# An antibody Fv against a DUF2004 protein

Our target was a DUF2004 domain-containing protein from Acinetobacter.

Target sequence: MNKELSARAVLQQAAINSTHPFHNAILEFIQHHLDEIETSYWQKYFHTAQPSLIQVVEKLEFKSNTLPDDELDIEEMTYYENHLDFSLPDEISQYVICVVFEEDSIIDVCMES

Starting design: VH: DVQLKQSGPGLVQPSQSLSITCTVSGFSLSLGNWHWVRQSPGKGLEWLGVIKPLGETHYNAAFISRLTISKDNSKSQVFFKMNSLQANDTGIYYCGRLRSSSNSDYWGQGTSVTVSS VL: DIQMTQTTSSLSASLGDRVTISCRASQDIKKKLNWYQQKPDGTVKLLIYYASLLQSGVPSRFSGSGSGTDYSLTISNLEQEDIATYFCQQDHDYPWTFGGGTKLEIK

A model of the two together, with the target as the first chain:
């Protein structure tokens, strides 16, 4: 829970500040999806054909790990604890923004599939 | 500061195996994708394969029958093994942490490999 | 496999010049196009990713553009340190593939 709130805060800061070290990760994610997804999706979920970075970031959905904890080994549990994935609404895309932690610090933000 | 340091033999006999170890400092192996690329005069740059954080691998189909990529997270080492080398396998072999939108790519210094009889 | 073509294998230019290096993919790669610099000592560095996004620490005199199958790297105000070979590379599909490179020399 604390990690999700921290990740969302950093994504929002990166979206509004073009000099933020993670700004380009958000740009890549959004430009990719604006290029690939039809306008009706953006109108439905964002009420605009051209959402801003912050509008998209605010609507991202946190994706929890889909396996039960008792089916994960220690390395897998550690991986999912430190890799938080956020997706566009309605499972429209296989791509996510992944926020990577080392201990309690965010060390990377990247587009993953 | 992230560094990738490669070790392994430079001269290999035909039909022998090539083993290269990529030792990583300043970054955890569990946090990135680790690629291998070679550069040769005849074929230029060729992507060979990748190992992902949880150990999943993808190989270039041209090499899949003789290439194994593995790693040991606790030793911060990525391993490259290619069997049955021939003269056209001569080149420079690189390990790399490639393509992160927030961080620079990191490349090893390269391992020059000569296959001669 | 996606073929990446750089038809110009070498270029000569003067300090302060603006040069453009072209790259063509054999199919639409959805802007998943990267530009690498290889210095004469063999050092490899990512310059541009997703066709036009500048990698951290790369001077703003480097820029990229393109979509579909046609891409370009532009270097403005050439400096001595820009002596290198420049490669395009696609990461749209495995196997990742590289262009043949364009060697830049400064007169």
């Amino acid at each position: 829970m604390n990690k999700e709130l921290s990740a969302r805060a950093v994504l929002q800061q990166a979206a509004i500040n073009s000099t933020h070290p993670f700004h380009n990760a958000i740009l890549e994610f959004i430009q990719h999806h604006l290029d690939e997804i039809e306008t009706s999706y953006w109108q439905k979920y964002f009420h605009t054909a051209q959402p801003s970075l912050i509008q998209v970031v605010e609507k991202l959905e946190f994706k929890s790990n889909t396996l039960p904890d008792d089916e994960l080994d220690i390395e897998e549990m550690t991986y999912y604890e430190n890799h938080l994935d956020f997706s566009l609404p309605d499972e429209i895309s296989q791509y996510v923004i992944c926020v990577v932690f080392e201990e309690d610090s965010i060390i990377d933000v990247c587009m993953e599939s | 500061d992230v560094q990738l340091k490669q070790s392994g033999p430079g001269l290999v006999q035909p039909s022998q195996s090539l083993s290269i170890t990529c030792t990583v400092s300043g970054f955890s192996l569990s946090l990135g994708n680790w690629h291998w690329v070679r550069q040769s005069p005849g074929k230029g740059l060729e992507w060979l394969g990748v190992i992902k954080p949880l150990g999943e691998t993808h190989y270039n189909a041209a090499f899949i029958s003789r290439l194994t990529i593995s790693k040991d997270n606790s030793k911060s080492q990525v391993f490259f093994k290619m069997n049955s080398l021939q003269a056209n396998d001569t080149g420079i072999y690189y390990c790399g942490r490639l393509r992160s939108s927030s961080n620079s790519d990191y490349w090893g210094q390269g391992t020059s490999v000569t296959v001669s009889s | 496999d996606i073929q990446m073509t750089q038809t110009t294998s070498s270029l000569s230019a003067s300090l302060g010049d603006r040069v453009t290096i072209s790259c063509r993919a054999s199919q639409d790669i959805k802007k998943k196009l990267n530009w690498y610099q290889q210095k004469p000592d063999g050092t490899v560095k990512l310059l541009i990713y997703y066709a036009s996004l500048l990698q951290s620490g790369v001077p703003s005199r480097f820029s990229g553009s393109g979509s579909g199958t046609d891409y370009s790297l532009t270097i403005s105000n050439l400096e001595q340190e820009d002596i290198a070979t420049y490669f395009c590379q696609q990461d749209h599909d495995y196997p990742w593939t590289f262009g043949g490179g364009t060697k830049l020399e400064i007169k």

Every structure and binding outcome you will meet here came out of a model, and none was measured.

## The light chain and the target's helices

We began with LC K30->Y. (HC and LC mark the binder's heavy and light chains, each numbered sequentially; residues without them are the target's.) The lysine lay against E36 and formed a salt bridge with it. We scored the variant, and the predicted verdict was detrimental. The tyrosine only grazed H32, so a charge pair had apparently been given up for very little. We kept the starting design.

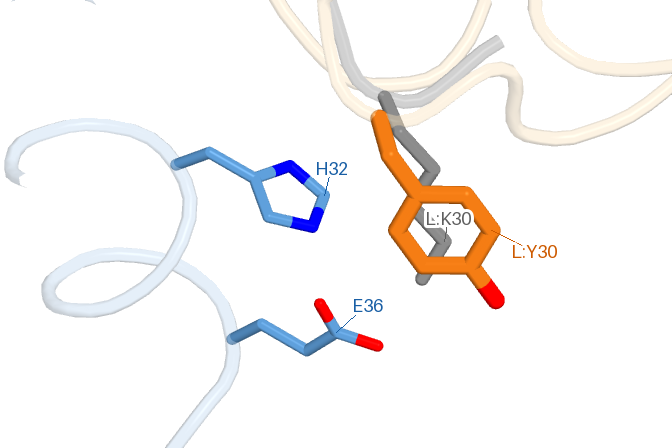
LC K30->Y near target H32 and E36, with the old side chain in gray, the new one in orange and the target's residues in blue. Here and below, any dashes link polar atoms that lie close in one sampled model; only those that persist from model to model count as bonds in the text.

Next came HC S28->P with LC L53->F. The serine just brushed E102, and the leucine rested on L27 and E28. Modeling suggested that, upon these mutations, the binder gained affinity. The proline packed against E102 and I107, while the phenylalanine extended the leucine's reach to Q31. Either could have helped by covering more surface. This pair became the working design.

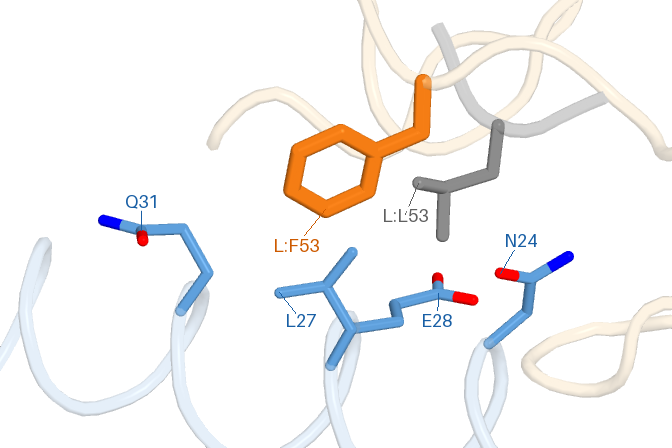
LC L53->F with target N24, L27, E28 and Q31.

LC K32->F then replaced a lysine that, in this design, made a salt bridge with E28. With the working design as the baseline, the mutation raised predicted affinity. The ring settled against H32, Y95 and M111, and LC Y50 gained a hydrogen bond to H32. Aromatic and sulfur-containing neighbors suit a phenyl ring, which probably outweighed the lost charge pair. We carried it forward.

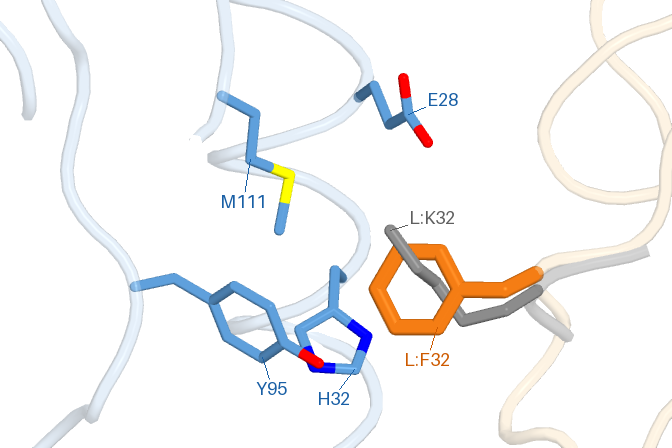
LC K32->F with target E28, H32, Y95 and M111.

## The heavy-chain loops and their surroundings

Over in CDR-H3, HC S102->L changed a serine in faint contact with P21 and N24. The computed effect on binding was negative. The leucine did pack against F22, but next door HC S101 lost its backbone hydrogen bond to D108. The extra bulk may have nudged the loop out of position, and we left the mutation behind.

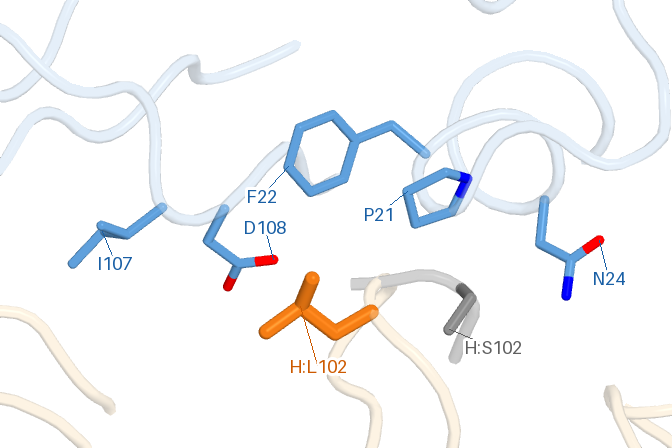
HC S102->L with target P21, F22, N24, I107 and D108.

The following variant combined HC L54->F and HC N103->Q. The leucine sat on E75, E76 and Y79; the asparagine skimmed N24, A25 and E28. The model's verdict was sharply reduced binding. The phenylalanine added Y80 to the leucine's contacts and the glutamine hydrogen-bonded to the P21 backbone, yet HC S101 lost both its packing on F22 and its backbone bond to D108. A disturbed CDR-H3 may again have been the cost.

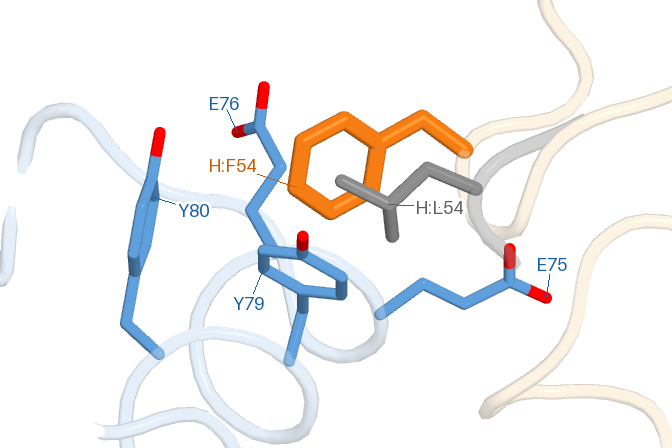
HC L54->F with target E75, E76, Y79 and Y80.

HC S100->E and HC S102->W altered two lightly engaged serines, the first beside D108 and the second beside P21 and N24. When we scored this variant, the prediction was strongly detrimental. The tryptophan lay against P21 and F22, the glutamate hardly reached D108 and C110, and HC S101 lost the same two contacts. Crowding, or repulsion between the glutamate and D108, could have been responsible.

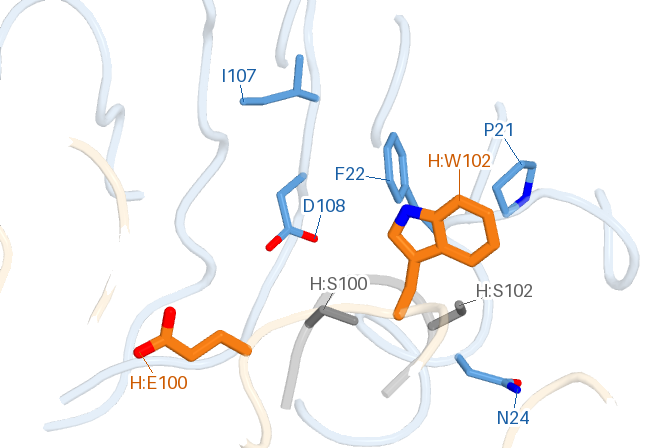
HC S102->W and HC S100->E with target P21, F22, N24, I107 and D108.

Then we had HC P53->S with LC F53->R. The proline rested on Y79, and the phenylalanine on L27 and Q31. Modeling suggested that the binder lost a great deal of affinity. The complex could not be placed with confidence, so there were no new contacts to interpret. Exchanging two nonpolar packing residues for polar ones was a plausible cause.

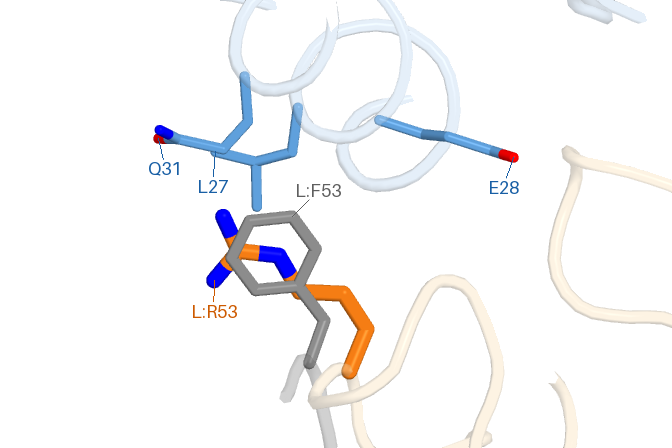
LC F53->R with target L27, E28 and Q31.

HC L54->I arrived together with HC R97->N. The leucine touched E75, E76 and Y79, and the arginine formed a salt bridge with D108. Against the working design, this pair lowered predicted affinity substantially. The isoleucine kept only Y79, the asparagine found no lasting partner, and HC S101 lost contacts with F22 and D108. A short, neutral amide cannot replace arginine's reach or charge, though the change in leucine's shape may have mattered too.

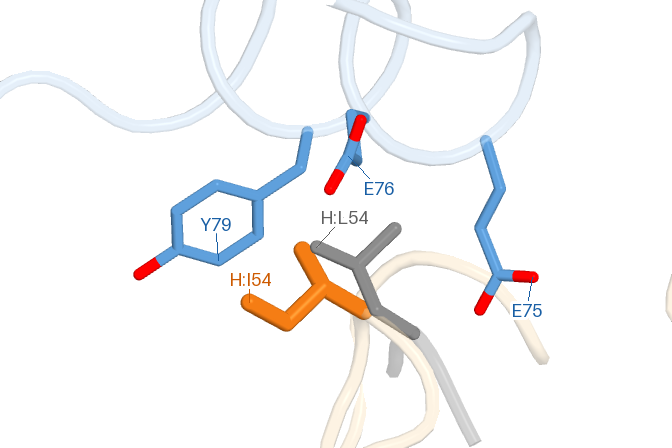
HC L54->I with target E75, E76 and Y79.

In CDR-H1, we tried HC P28->T and HC L31->F. The proline covered E102 and I107, while the leucine packed on H83, V100 and E102 and hydrogen-bonded to H83 through its backbone. The modeled effect on binding was negative. The threonine made no stable contact, and the phenylalanine lay against Y79, N82 and H83. HC F27 also lost I107, and HC R97 its bridge to D108, suggesting that the heavy chain sat less well on the target's strands. The working design stayed as it was.

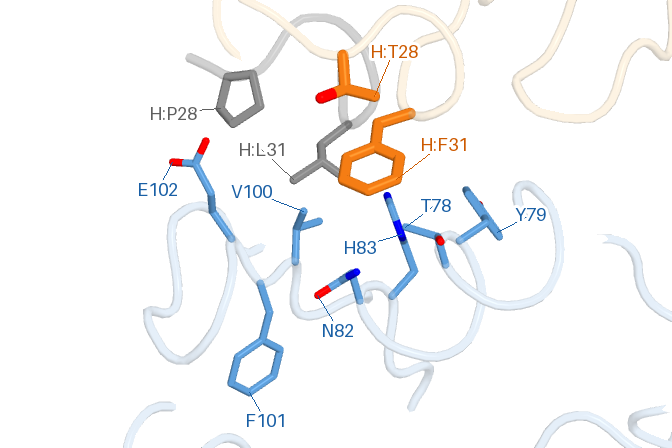
HC L31->F and HC P28->T with target Y79, N82, H83, V100 and E102.

## Around E28 and the neighboring loops

HC G55->S and LC D91->Y changed two residues that had no consistent contact with the target. The predicted verdict was improved binding. The serine merely brushed E75, while the tyrosine packed against E28 and hydrogen-bonded to it. Replacing an acid with a hydrogen-bond donor makes sense near a glutamate, although neither mutation was tested alone. Both joined the working design.

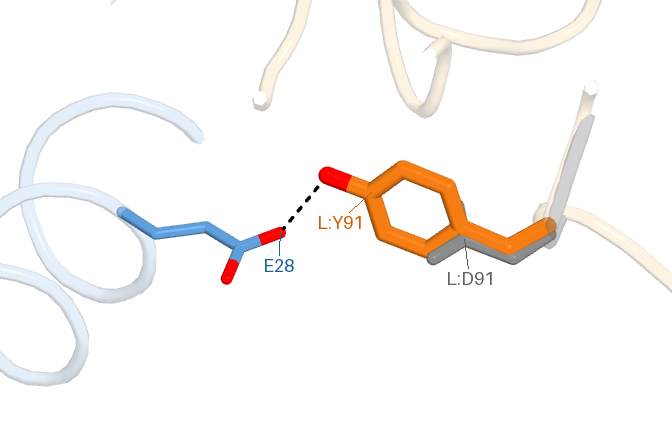
LC D91->Y with target E28.

With HC N103->A and HC S104->M, we changed an asparagine that grazed P21 and a serine with no regular target contact. We scored the variant, and the computed verdict was strongly detrimental. Neither new side chain engaged the target, but the HC R97 bridge to D108 disappeared, as did the packing of LC Y91 on E28. The damage seemed indirect, perhaps through the shape of CDR-H3.

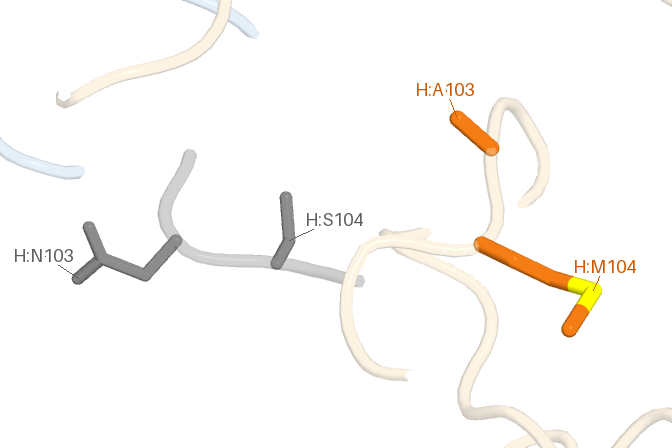
HC N103->A and HC S104->M, with the old binder laid onto the new pose and no target residue close enough to be drawn.

HC S104->M appeared again, now with HC L54->P. That serine was still unengaged, and the leucine still lay across E75, E76 and Y79. Modeling suggested that the binder lost affinity. The proline retained only E75, and the methionine again made no steady contact. Losing the packing on Y79 and E76 was a likely cost, but we could not clear the methionine.

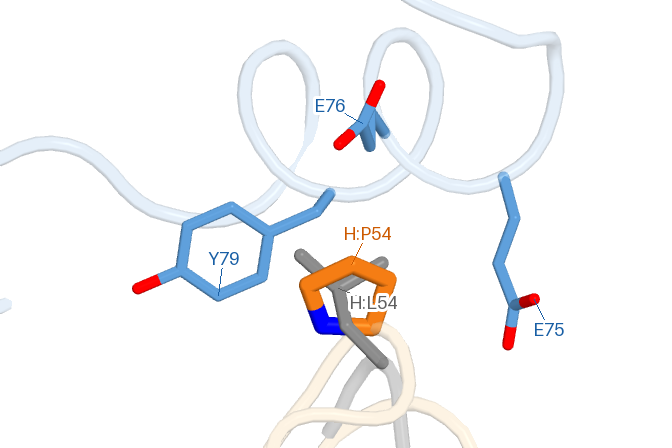
HC L54->P with target E75, E76 and Y79.

Next were HC R99->F and LC Y50->S. The arginine formed a salt bridge with E28; the tyrosine packed along E28, Q31 and H32 and hydrogen-bonded to H32 and D35. Relative to the working design, the mutations lowered predicted affinity by a wide margin. The phenylalanine scarcely met E28, and the serine packed and hydrogen-bonded there alone. CDR-H3 gained hydrogen bonds to D108 and V109, but these apparently could not make up for a lost charge pair and a broad aromatic contact.

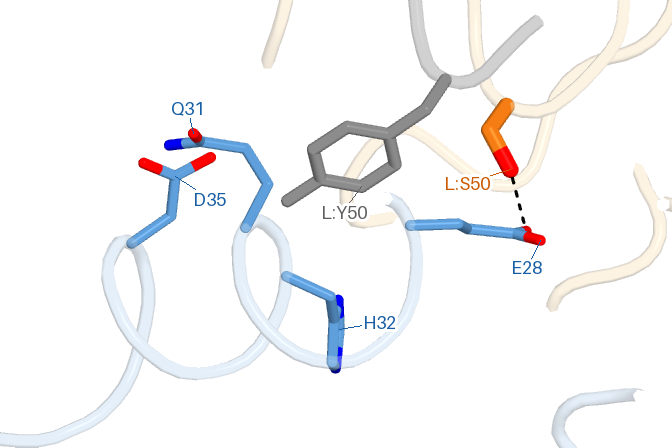
LC Y50->S with target E28, Q31, H32 and D35.

## Side-chain size on both chains

HC S102->L returned alongside LC F32->G. By now the serine packed on N24, and the phenylalanine sat against H32, Y95 and M111. The predicted effect on binding was strongly negative. The leucine reached F22 as before, the glycine left its patch uncovered, and LC Y50 lost its hydrogen bond to H32. Given the earlier single mutations at these positions, both changes probably hurt.

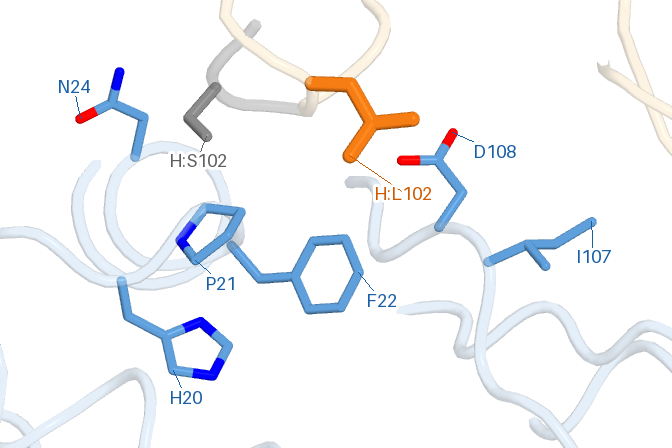
HC S102->L with target H20, P21, F22, N24, I107 and D108.

Then came HC L31->G with LC Q55->Y. The leucine packed on H83, V100 and E102, and the glutamine hydrogen-bonded to N24. The model's verdict was improved binding. The glycine only skimmed H83 and V100, and the tyrosine had no persistent contact, so their own contacts did not explain the result. Elsewhere, LC Y49 lost a hydrogen bond to N24, while HC R99 and the HC N103 backbone gained bonds to it. Perhaps CDR-H3 had found a better seat. We adopted both mutations.

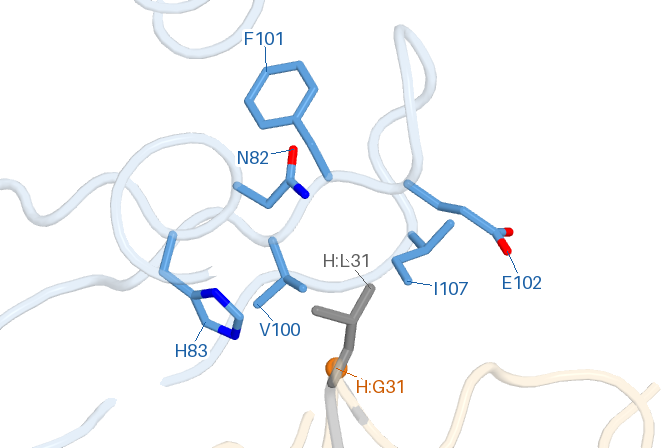
HC L31->G with target N82, H83, V100, E102 and I107.

HC F27->D and LC F53->A replaced two rings, the first lying on I107 and D108 and the second on L27 and Q31. We scored this variant, and the predicted verdict was strongly detrimental. The aspartate barely reached I107, the alanine made no reliable contact, and HC R99 and HC N103 each lost a hydrogen bond to N24. Uncovering two nonpolar spots probably hurt, and an acid near D108 may have added to the cost.

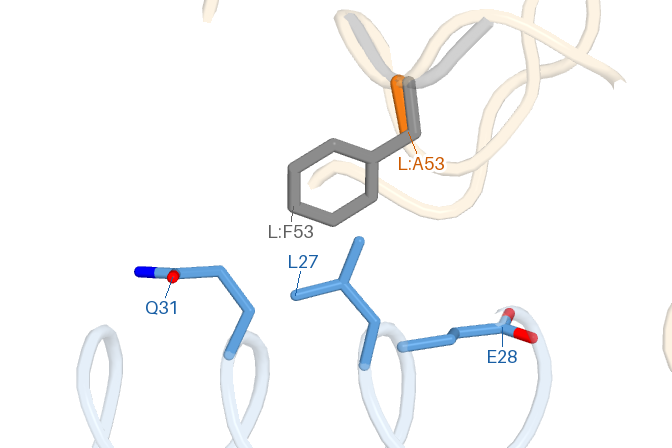
LC F53->A with target L27, E28 and Q31.

## What this target wants from a binder

The best design carried HC S28->P, L31->G and G55->S, together with LC K32->F, L53->F, Q55->Y and D91->Y. Its predicted binding was far better than that of the starting design, and its interface was modeled with confidence.

Final design: VH: DVQLKQSGPGLVQPSQSLSITCTVSGFPLSGGNWHWVRQSPGKGLEWLGVIKPLSETHYNAAFISRLTISKDNSKSQVFFKMNSLQANDTGIYYCGRLRSSSNSDYWGQGTSVTVSS VL: DIQMTQTTSSLSASLGDRVTISCRASQDIKKFLNWYQQKPDGTVKLLIYYASFLYSGVPSRFSGSGSGTDYSLTISNLEQEDIATYFCQQYHDYPWTFGGGTKLEIK

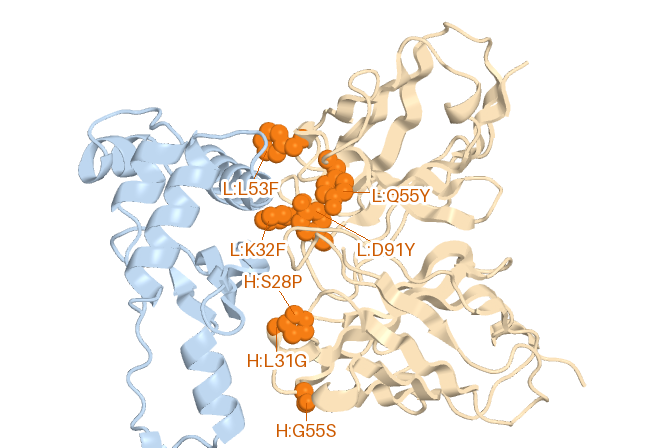
The whole final complex, with the target in pale blue, the binder in pale orange and the side chains that differ from the start as orange spheres.

So what did the predictions favor? On the light chain, they favored aromatic rings: LC F32 against H32, Y95 and M111, LC Y50 along the helix from E28 to D35, LC F53 on L27 and Q31, and LC Y91 at E28. The target's acids were met by positive charges, with LC K30 at E36, LC K31 at D35, HC R97 at D108 and HC R99 at E28. Even so, a ring did better than a salt-bridging lysine at LC 32.

On the heavy chain, they favored nonpolar packing by HC F27 and HC P28 around I107, and by HC P53 and HC L54 on Y79. No variant that replaced that leucine came out ahead. HC N103 was worth keeping for its hydrogen bonds to P21, N24 and D108, and small residues were preferred at HC 31 and HC 102.

The predictions argued against adding bulk to CDR-H3, placing acids near D108, stripping away the interface's rings, and giving up a salt bridge without a good contact in return. Most of these lessons came from paired mutations; only those at LC 30, LC 32 and HC 102 rested on a mutation tested alone.